Replacements in a minibinder against a Tyr recombinase domain

The target is a Tyr recombinase domain-containing protein, with this sequence: MWNGSRNPKKLPVEVTEKEFTNLLDYARQDHKFGMALAWCSGMRISEVINTTPKDFDWENNSIRINQGKGKKDRIVPIPKGFTKTNVEKLLPFKFNNRSLQKVFQRCCEQSGLKELKPSVHFHSLRHGFATHCLRKGINLRSIQQMLGHTELGTTSIYLQLVPEESLNEYMEKF

The starting minibinder is: HLSKAERDQIEAERLAAKIAILKRIVEAAYDLGNKSESGEVKLTPEQSELLHEQYNKHKYAYDVAVYIAAKILTNM

Backbone model:
């Protein structure tokens, strides 16, 4: 396997798929399911806590999330390893927002992730979902729908941080 | 005349398009690197160094763009 990054630049801090899967080794099953709803389905912690078996559409392999007053429900994917049987056994969760956050921090400590990425917090799982979708090439509209966003912030300043080189220039060099 | 929300959406889609281009460049460079390592393609020492430089540059840009886009999408 070619090692392209002989002297890699410092990367932004995010929970990767490998880091997420490793972190789960330190959680009991109900907590694993709670974290997976954040990382694999893009849920906010409040949405995770309120998820029930009735929210699952096994025929379409999706979860319906109620977004509150005046907002349409959104549809997100079911994480791998979720079955009707284990969802009905484990949900509704018996833990709350605070306890799930504490378990997440303990798992980060036990896995070594906290030492590597001290700023990591439960919301970092939802960011990891977003980065994972972007890296997979899932279109922006689909990602926005799954994350439940209606408005985006200004991106113009951020566009200046990305190199100006184009595909054409790259291909000319090779 | 575009609203603020419409302008923000267009800019986000431009960022997503840039991510797609960067992904293609990174994947092409990685594929060439693998072919060079396997012997399917022979690169001069100068070409190999250029490939590493271009890979590093575009990989960093790609990772930064993905991070920024994800931050915008999650309101952080």
């Amino acid at each position: 396997m070619w090692n392209g990054s002989r002297n890699p630049k410092k990367l932004p801090v995010e929970v990767t798929e490998k880091e997420f899967t490793n972190l789960l080794d330190y959680a009991r099953q109900d907590h694993k399911f709670g974290m997976a709803l954040a990382w694999c389905s893009g849920m906010r912690i409040s949405e995770v806590i309120n998820t029930t078996p009735k929210d699952f559409d096994w025929e379409n392999n999706s979860i319906r999330i109620n977004q509150g007053k005046g907002k349409k429900d959104r549809i997100v994917p079911i994480p791998k390893g979720f079955t009707k049987t284990n969802v009905e056994k484990l949900l509704p969760f018996k833990f709350n927002n605070r306890s799930l956050q504490k378990v997440f921090q303990r798992c980060c400590e036990q896995s070594g992730l906290k030492e590597l990425k001290p700023s990591v917090h439960f919301h970092s799982l939802r960011h990891g979902f977003a980065t994972h979708c972007l890296r997979k090439g899932i279109n922006l509209r689909s990602i926005q729908q799954m994350l439940g966003h209606t408005e985006l912030g200004t991106t113009s300043i951020y566009l200046q941080l990305v190199p100006e080189e184009s595909l054409n220039e790259y291909m000319e060099k090779f | 005349h575009l609203s603020k929300a419409e302008r923000d959406q267009i800019e986000a889609e431009r960022l997503a398009a840039k991510i797609a281009i960067l992904k293609r460049i990174v994947e092409a460079a990685y594929d060439l690197g693998n072919k060079s390592e396997s012997g399917e393609v022979k690169l001069t020492p100068e070409q190999s160094e250029l490939l590493h430089e271009q890979y590093n540059k575009h990989k960093y840009a790609y990772d930064v763009a993905v991070y920024i886009a994800a931050k915008i999408l999650t309101n952080m």

All structures and effects described here come from computer prediction rather than measurement.

How does the binder respond to A16E + L73Q? The variant is strongly disfavored by the calculation and has no reliable placement on the target. In the parent sequence, A16 on helix 1 rests against target L140, while L73 on helix 2 lies among target L134, L140, I143 and Q144. Polar side chains probably suit this largely hydrophobic patch poorly, though either replacement could be responsible.

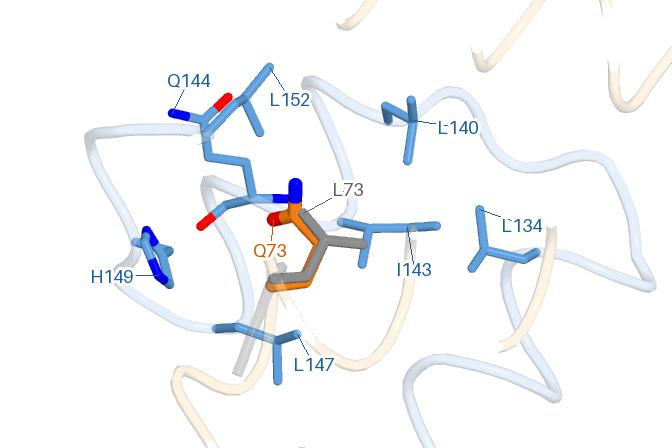
L73Q is shown near target L134, L140, I143 and Q144, with the old side chain gray, the new one orange and target residues blue. The close-ups each come from a single predicted structure, whose polar contacts are dashed; some don't hold up in repeat predictions, and the text doesn't count them.

What happens with K57M + L73M? Again the calculation strongly disfavors the variant, and the binding geometry is uncertain. K57, on helix 2, had touched target P163 and formed a salt bridge with E165, which methionine cannot make. M73 remains hydrophobic but lacks leucine's branched shape. Lost charge or altered fit might explain the result.

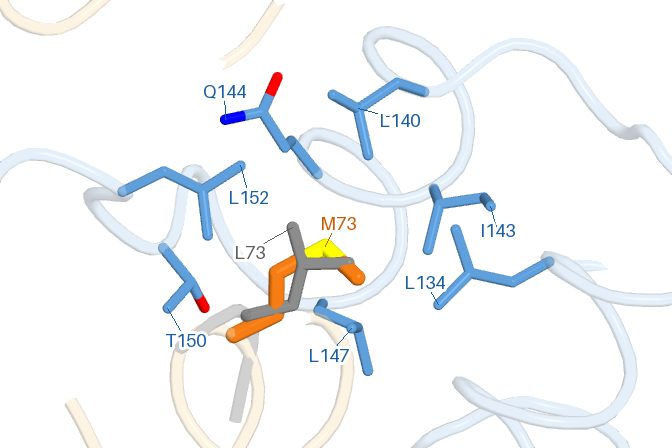
L73M is shown with target L134, L140, I143 and Q144.

How does Y30I + I68K compare with the parent sequence? It is favored by the calculation, and both replacements are carried forward. On helix 1, I30 only grazes target W2, where tyrosine lay against it. On helix 2, K68 gives up isoleucine's contacts with target Y158 and L161. The binder shifts, bringing its A12 against target L140 and losing contact with V162, L167 and F174. The repositioning may help, but the contacts alone do not explain the gain.

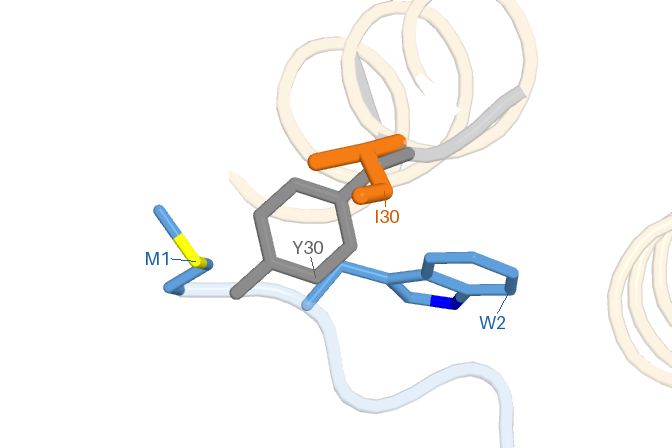
Y30I is shown beside target M1 and W2.

What follows from A69F + T74F, both on helix 2? This pair is heavily disfavored. F69 keeps alanine's contact with target L134 and adds I157. F74 leaves target R126 for A130, I143, Q144, L147 and H149. Meanwhile, binder A12 and A16 lose target L140, and binder Q9 loses its hydrogen bond to Q144. The added bulk may push helix 1 off the target.

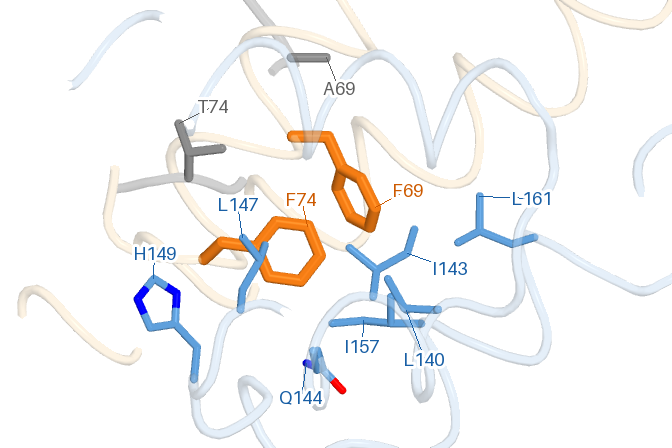
T74F and A69F are shown with target I143, Q144, L147, H149 and I157.

What is the effect of H52K + K59Q on helix 2? The calculation sees little difference, so the parent sequence stays. H52 had touched target W2, G4 and R6, hydrogen bonding to R6 and the G4 backbone; lysine retains only the G4 contact. Q59 removes a positive charge near target R135. These effects could cancel, or both could be minor.

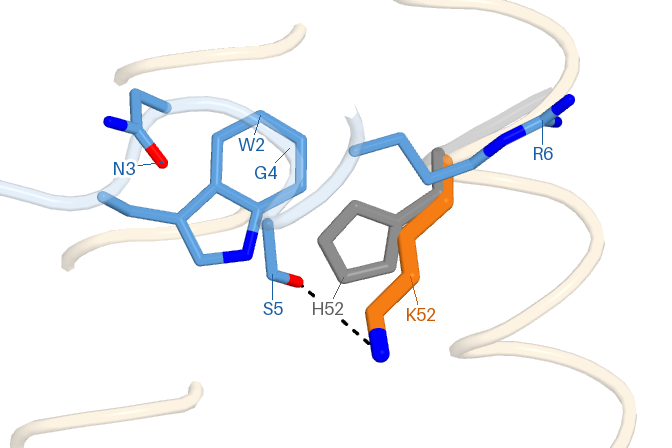
H52K is shown with target W2, G4 and R6.

Where does I19L + E37V leave the design? It is neither favored nor disfavored. Both positions are on helix 1. Leucine meets target L134 just as isoleucine did, preserving a hydrophobic pairing. V37 still touches target W2 but cannot make glutamate's hydrogen bond to its backbone, which suggests that this bond is dispensable.

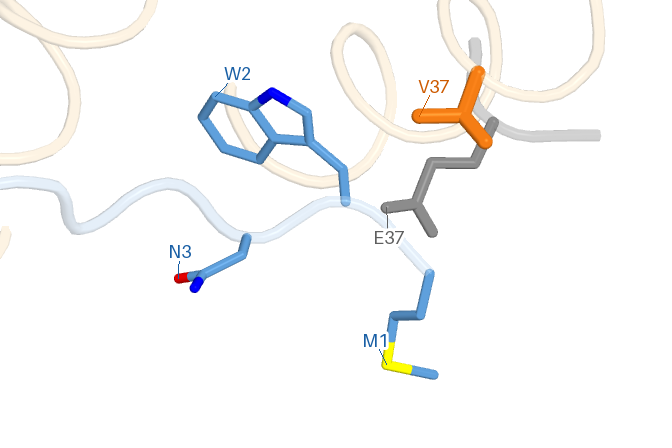
E37V is shown with target M1, W2 and N3.

What does the calculation make of G33F + H52S? It rates them about level with the parent sequence. G33, on helix 1, only brushed target W2, and phenylalanine finds no lasting partner. The short S52 loses all of histidine's contacts, and binder L51 also leaves W2. Together with H52K, this suggests that histidine's bonds to the target's N-terminal loop contribute little.

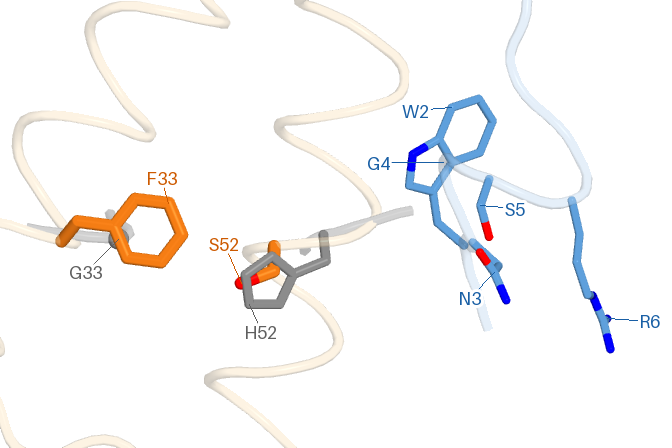
H52S and G33F are shown with target W2, G4 and R6.

How does I19F + I30Y fare? The calculation disfavors it by a wide margin. The restored Y30 lies against target M1 and W2, and F19 still meets L134, but binder A12 and A16 both lose target L140. A ring at 19 may crowd a site that accepts isoleucine or leucine, although the return to tyrosine could also be costly.

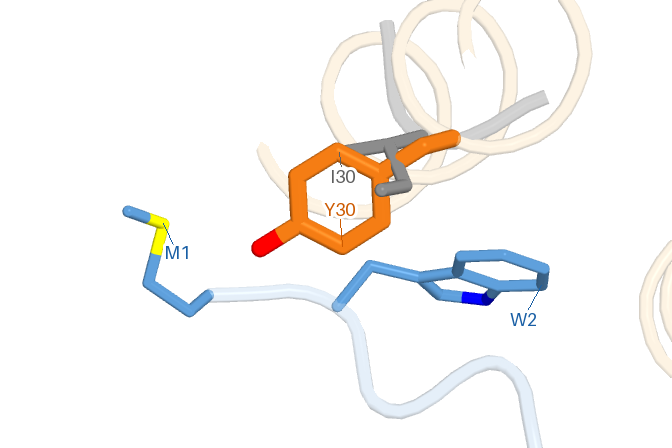
I30Y is shown beside target M1 and W2.

What comes of A5E + D63E? The variant is disfavored. Near the start of helix 1, E5 loses alanine's faint contact with target L152. On helix 2, E63 preserves the salt bridge to target R135 but loses L11, while its neighbor Y62 leaves R135 and binder A12 leaves L140. The longer acid may disturb the local fit despite its suitable charge, but its effect is not isolated.

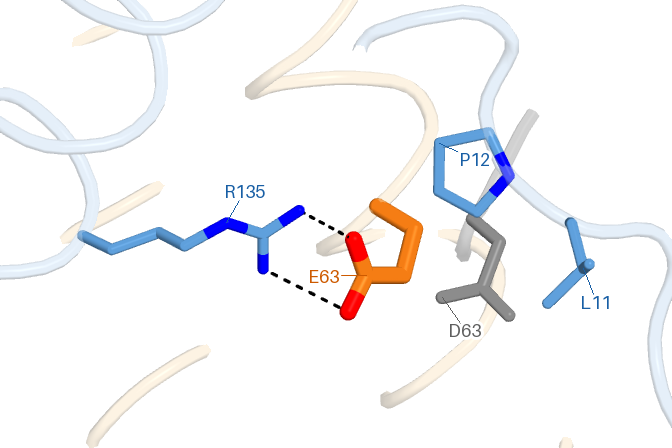
D63E is shown with target L11, P12 and R135.

How is E49A + L73I judged? The outcome is essentially unchanged. A49, on helix 2, gives up a salt bridge with target R6. I73 keeps target L140 and Q144, trades L134 for A130, I143 and L147, and makes a backbone hydrogen bond to H149. A branched hydrophobic residue seems to suit this patch, whereas the variants carrying glutamine or methionine fared badly.

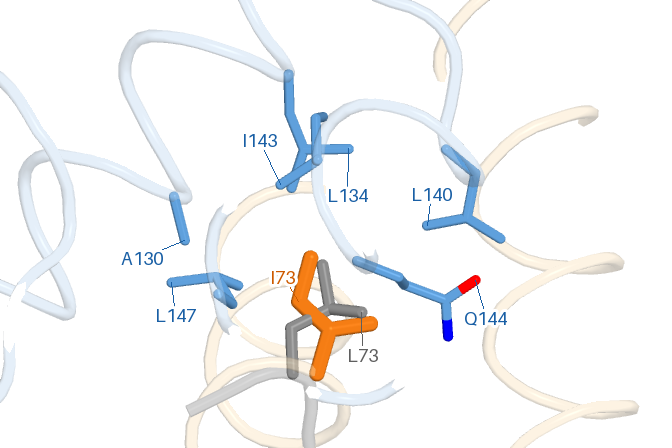
L73I is shown with target A130, L134, L140, I143, Q144 and L147.

What is the result of E6D + A70D? The calculation disfavors this combination. On helix 1, D6 skims target L152, where glutamate had no regular partner. A70, on helix 2, had nestled against target H127, A130 and T131. Aspartate hydrogen bonds to H127 and keeps T131 but loses A130, and binder A16 leaves L140. Burying a charge in this close-fitting site probably costs more than the bond repays.

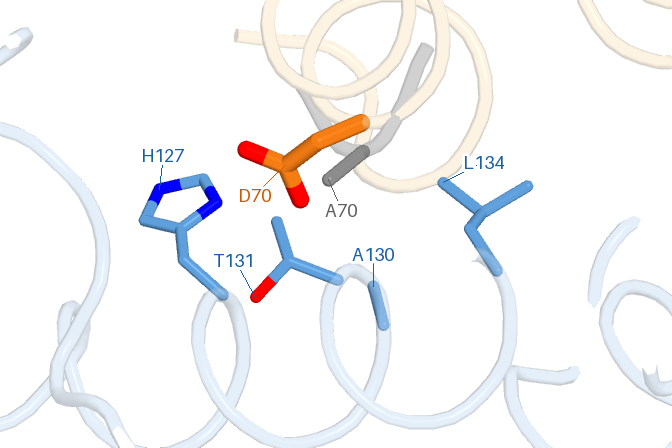
A70D is shown with target H127, A130 and T131.

What happens when helix 1 carries A12Y + K23W? The variant is strongly disfavored, and no dependable complex emerges. A12 had sat against target L140, where tyrosine may be too large. K23 had donated a hydrogen bond to the backbone of target R135, which a rigid tryptophan is unlikely to reproduce. Their separate effects are unknown.

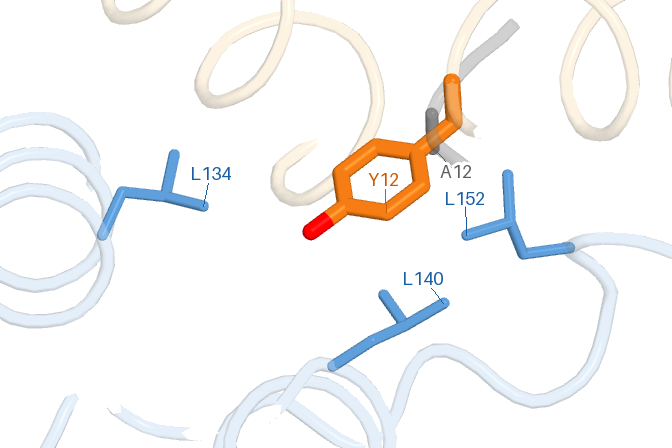
A12Y is shown with target L134, L140 and L152.

How does the design respond to A16H + N75M? This variant is favored by the calculation and becomes the parent sequence. Alanine touched only target L140; H16 lies against N139 and L140 and hydrogen bonds to the backbone of I138 and L140, although binder A12 loses its L140 contact. In the binder's tail, M75 drops asparagine's slight contact with target H123 and finds no other. Histidine, able both to pack and to bond with exposed backbone, is the likelier contributor, but it is not tested alone.

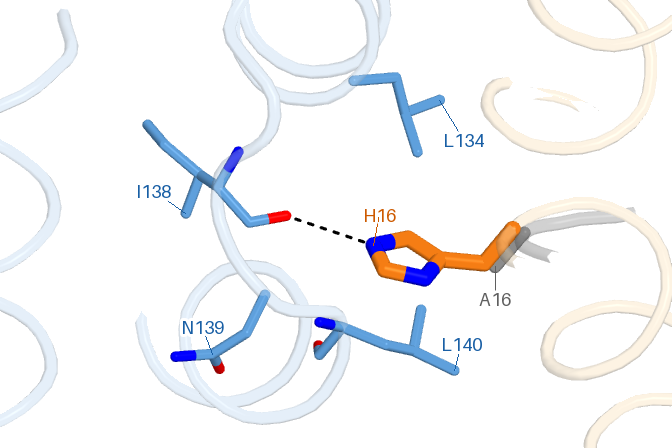
A16H is shown with target I138, N139 and L140.

What does E49P + N56D do on helix 2? It is disfavored. N56 only grazed target G4, S5 and R6, whereas D56 hydrogen bonds to S5 and the backbone of R6 and N7. P49 loses the salt bridge to R6, but so did alanine in a neutral variant. Proline may instead strain the helix, or the new bonds may be unhelpful.

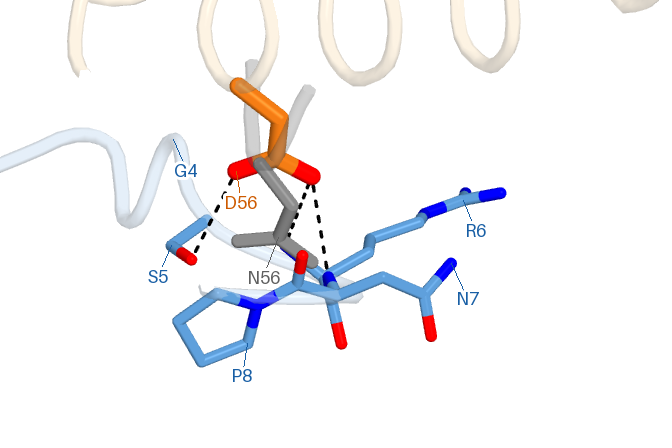
N56D is shown with target S5, R6 and N7.

How does D63W + A69Y compare? The calculation strongly disfavors it and cannot place the binder with confidence. Tryptophan removes the acid that paired with target R135, and tyrosine puts a large ring where alanine met L134. Crowding at 69 would also fit the result with phenylalanine there, though both variants carry another replacement.

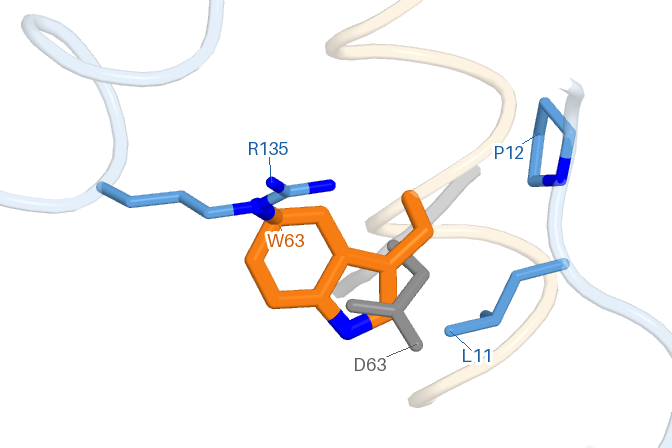
D63W is shown with target L11, P12 and R135.

What is the outcome of A5V + Y55T? The calculation is indifferent, and neither replacement is kept. V5, like alanine, only brushes target L152. On helix 2, T55 loses tyrosine's contacts with target W2 and G4, and binder K59 is no longer close to R135. The target's N-terminal loop again appears forgiving.

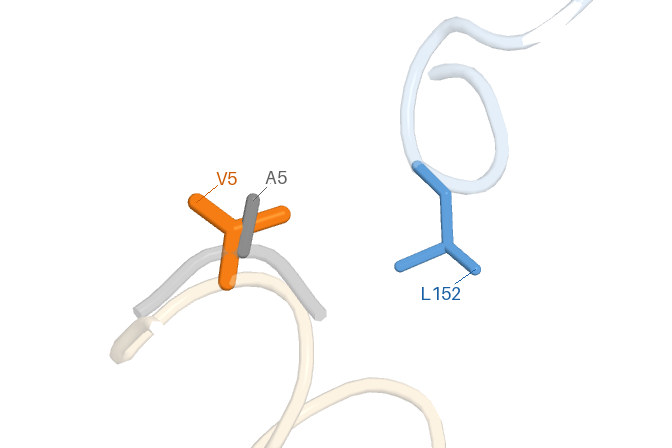
A5V is shown beside target L152.

The best design carries A16H + Y30I + I68K + N75M. It is strongly favored over the starting sequence, and its interface is predicted with confidence: HLSKAERDQIEAERLHAKIAILKRIVEAAIDLGNKSESGEVKLTPEQSELLHEQYNKHKYAYDVAVYKAAKILTMM

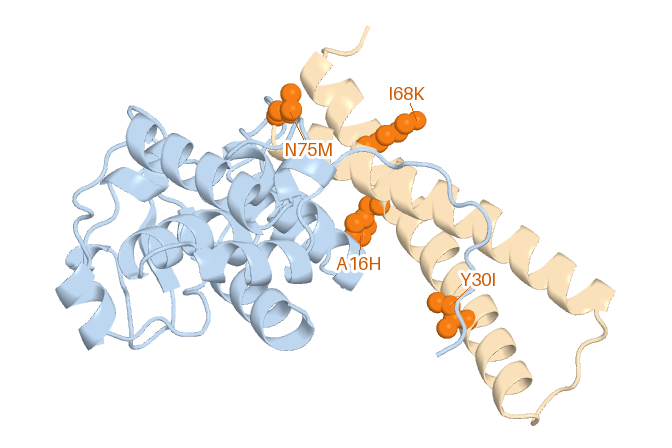
The whole final complex is shown with the target pale blue, the binder pale orange and side chains that differ from the start as orange spheres.

What does this target want from a binder? Because replacements come in pairs, preferences at single positions are inferences. The predictions favor a close fit along the target surface from H127 to Q144. On the binder, that means leucine or isoleucine at 19 and 73, against target L134 and the patch around L140, and small residues at 12, 69 and 70, with V66 meeting target T131, L134 and R135. Around this core, they favor retaining H16 and K23 for hydrogen bonds to the target backbone, Q9 for target Q144, and D63 for target R135. I30 and K68 are favored together, despite making little contact.

The predictions weigh against aromatic bulk at binder positions 12, 19, 23, 63, 69 and 74, an acid at 16 or 70, glutamine or methionine at 73, and proline at 49. Contacts from binder positions 37, 49, 52 and 55 to the target's N-terminal loop appear negotiable, and extra contacts seem to offer little when they draw helix 1 away from target L140.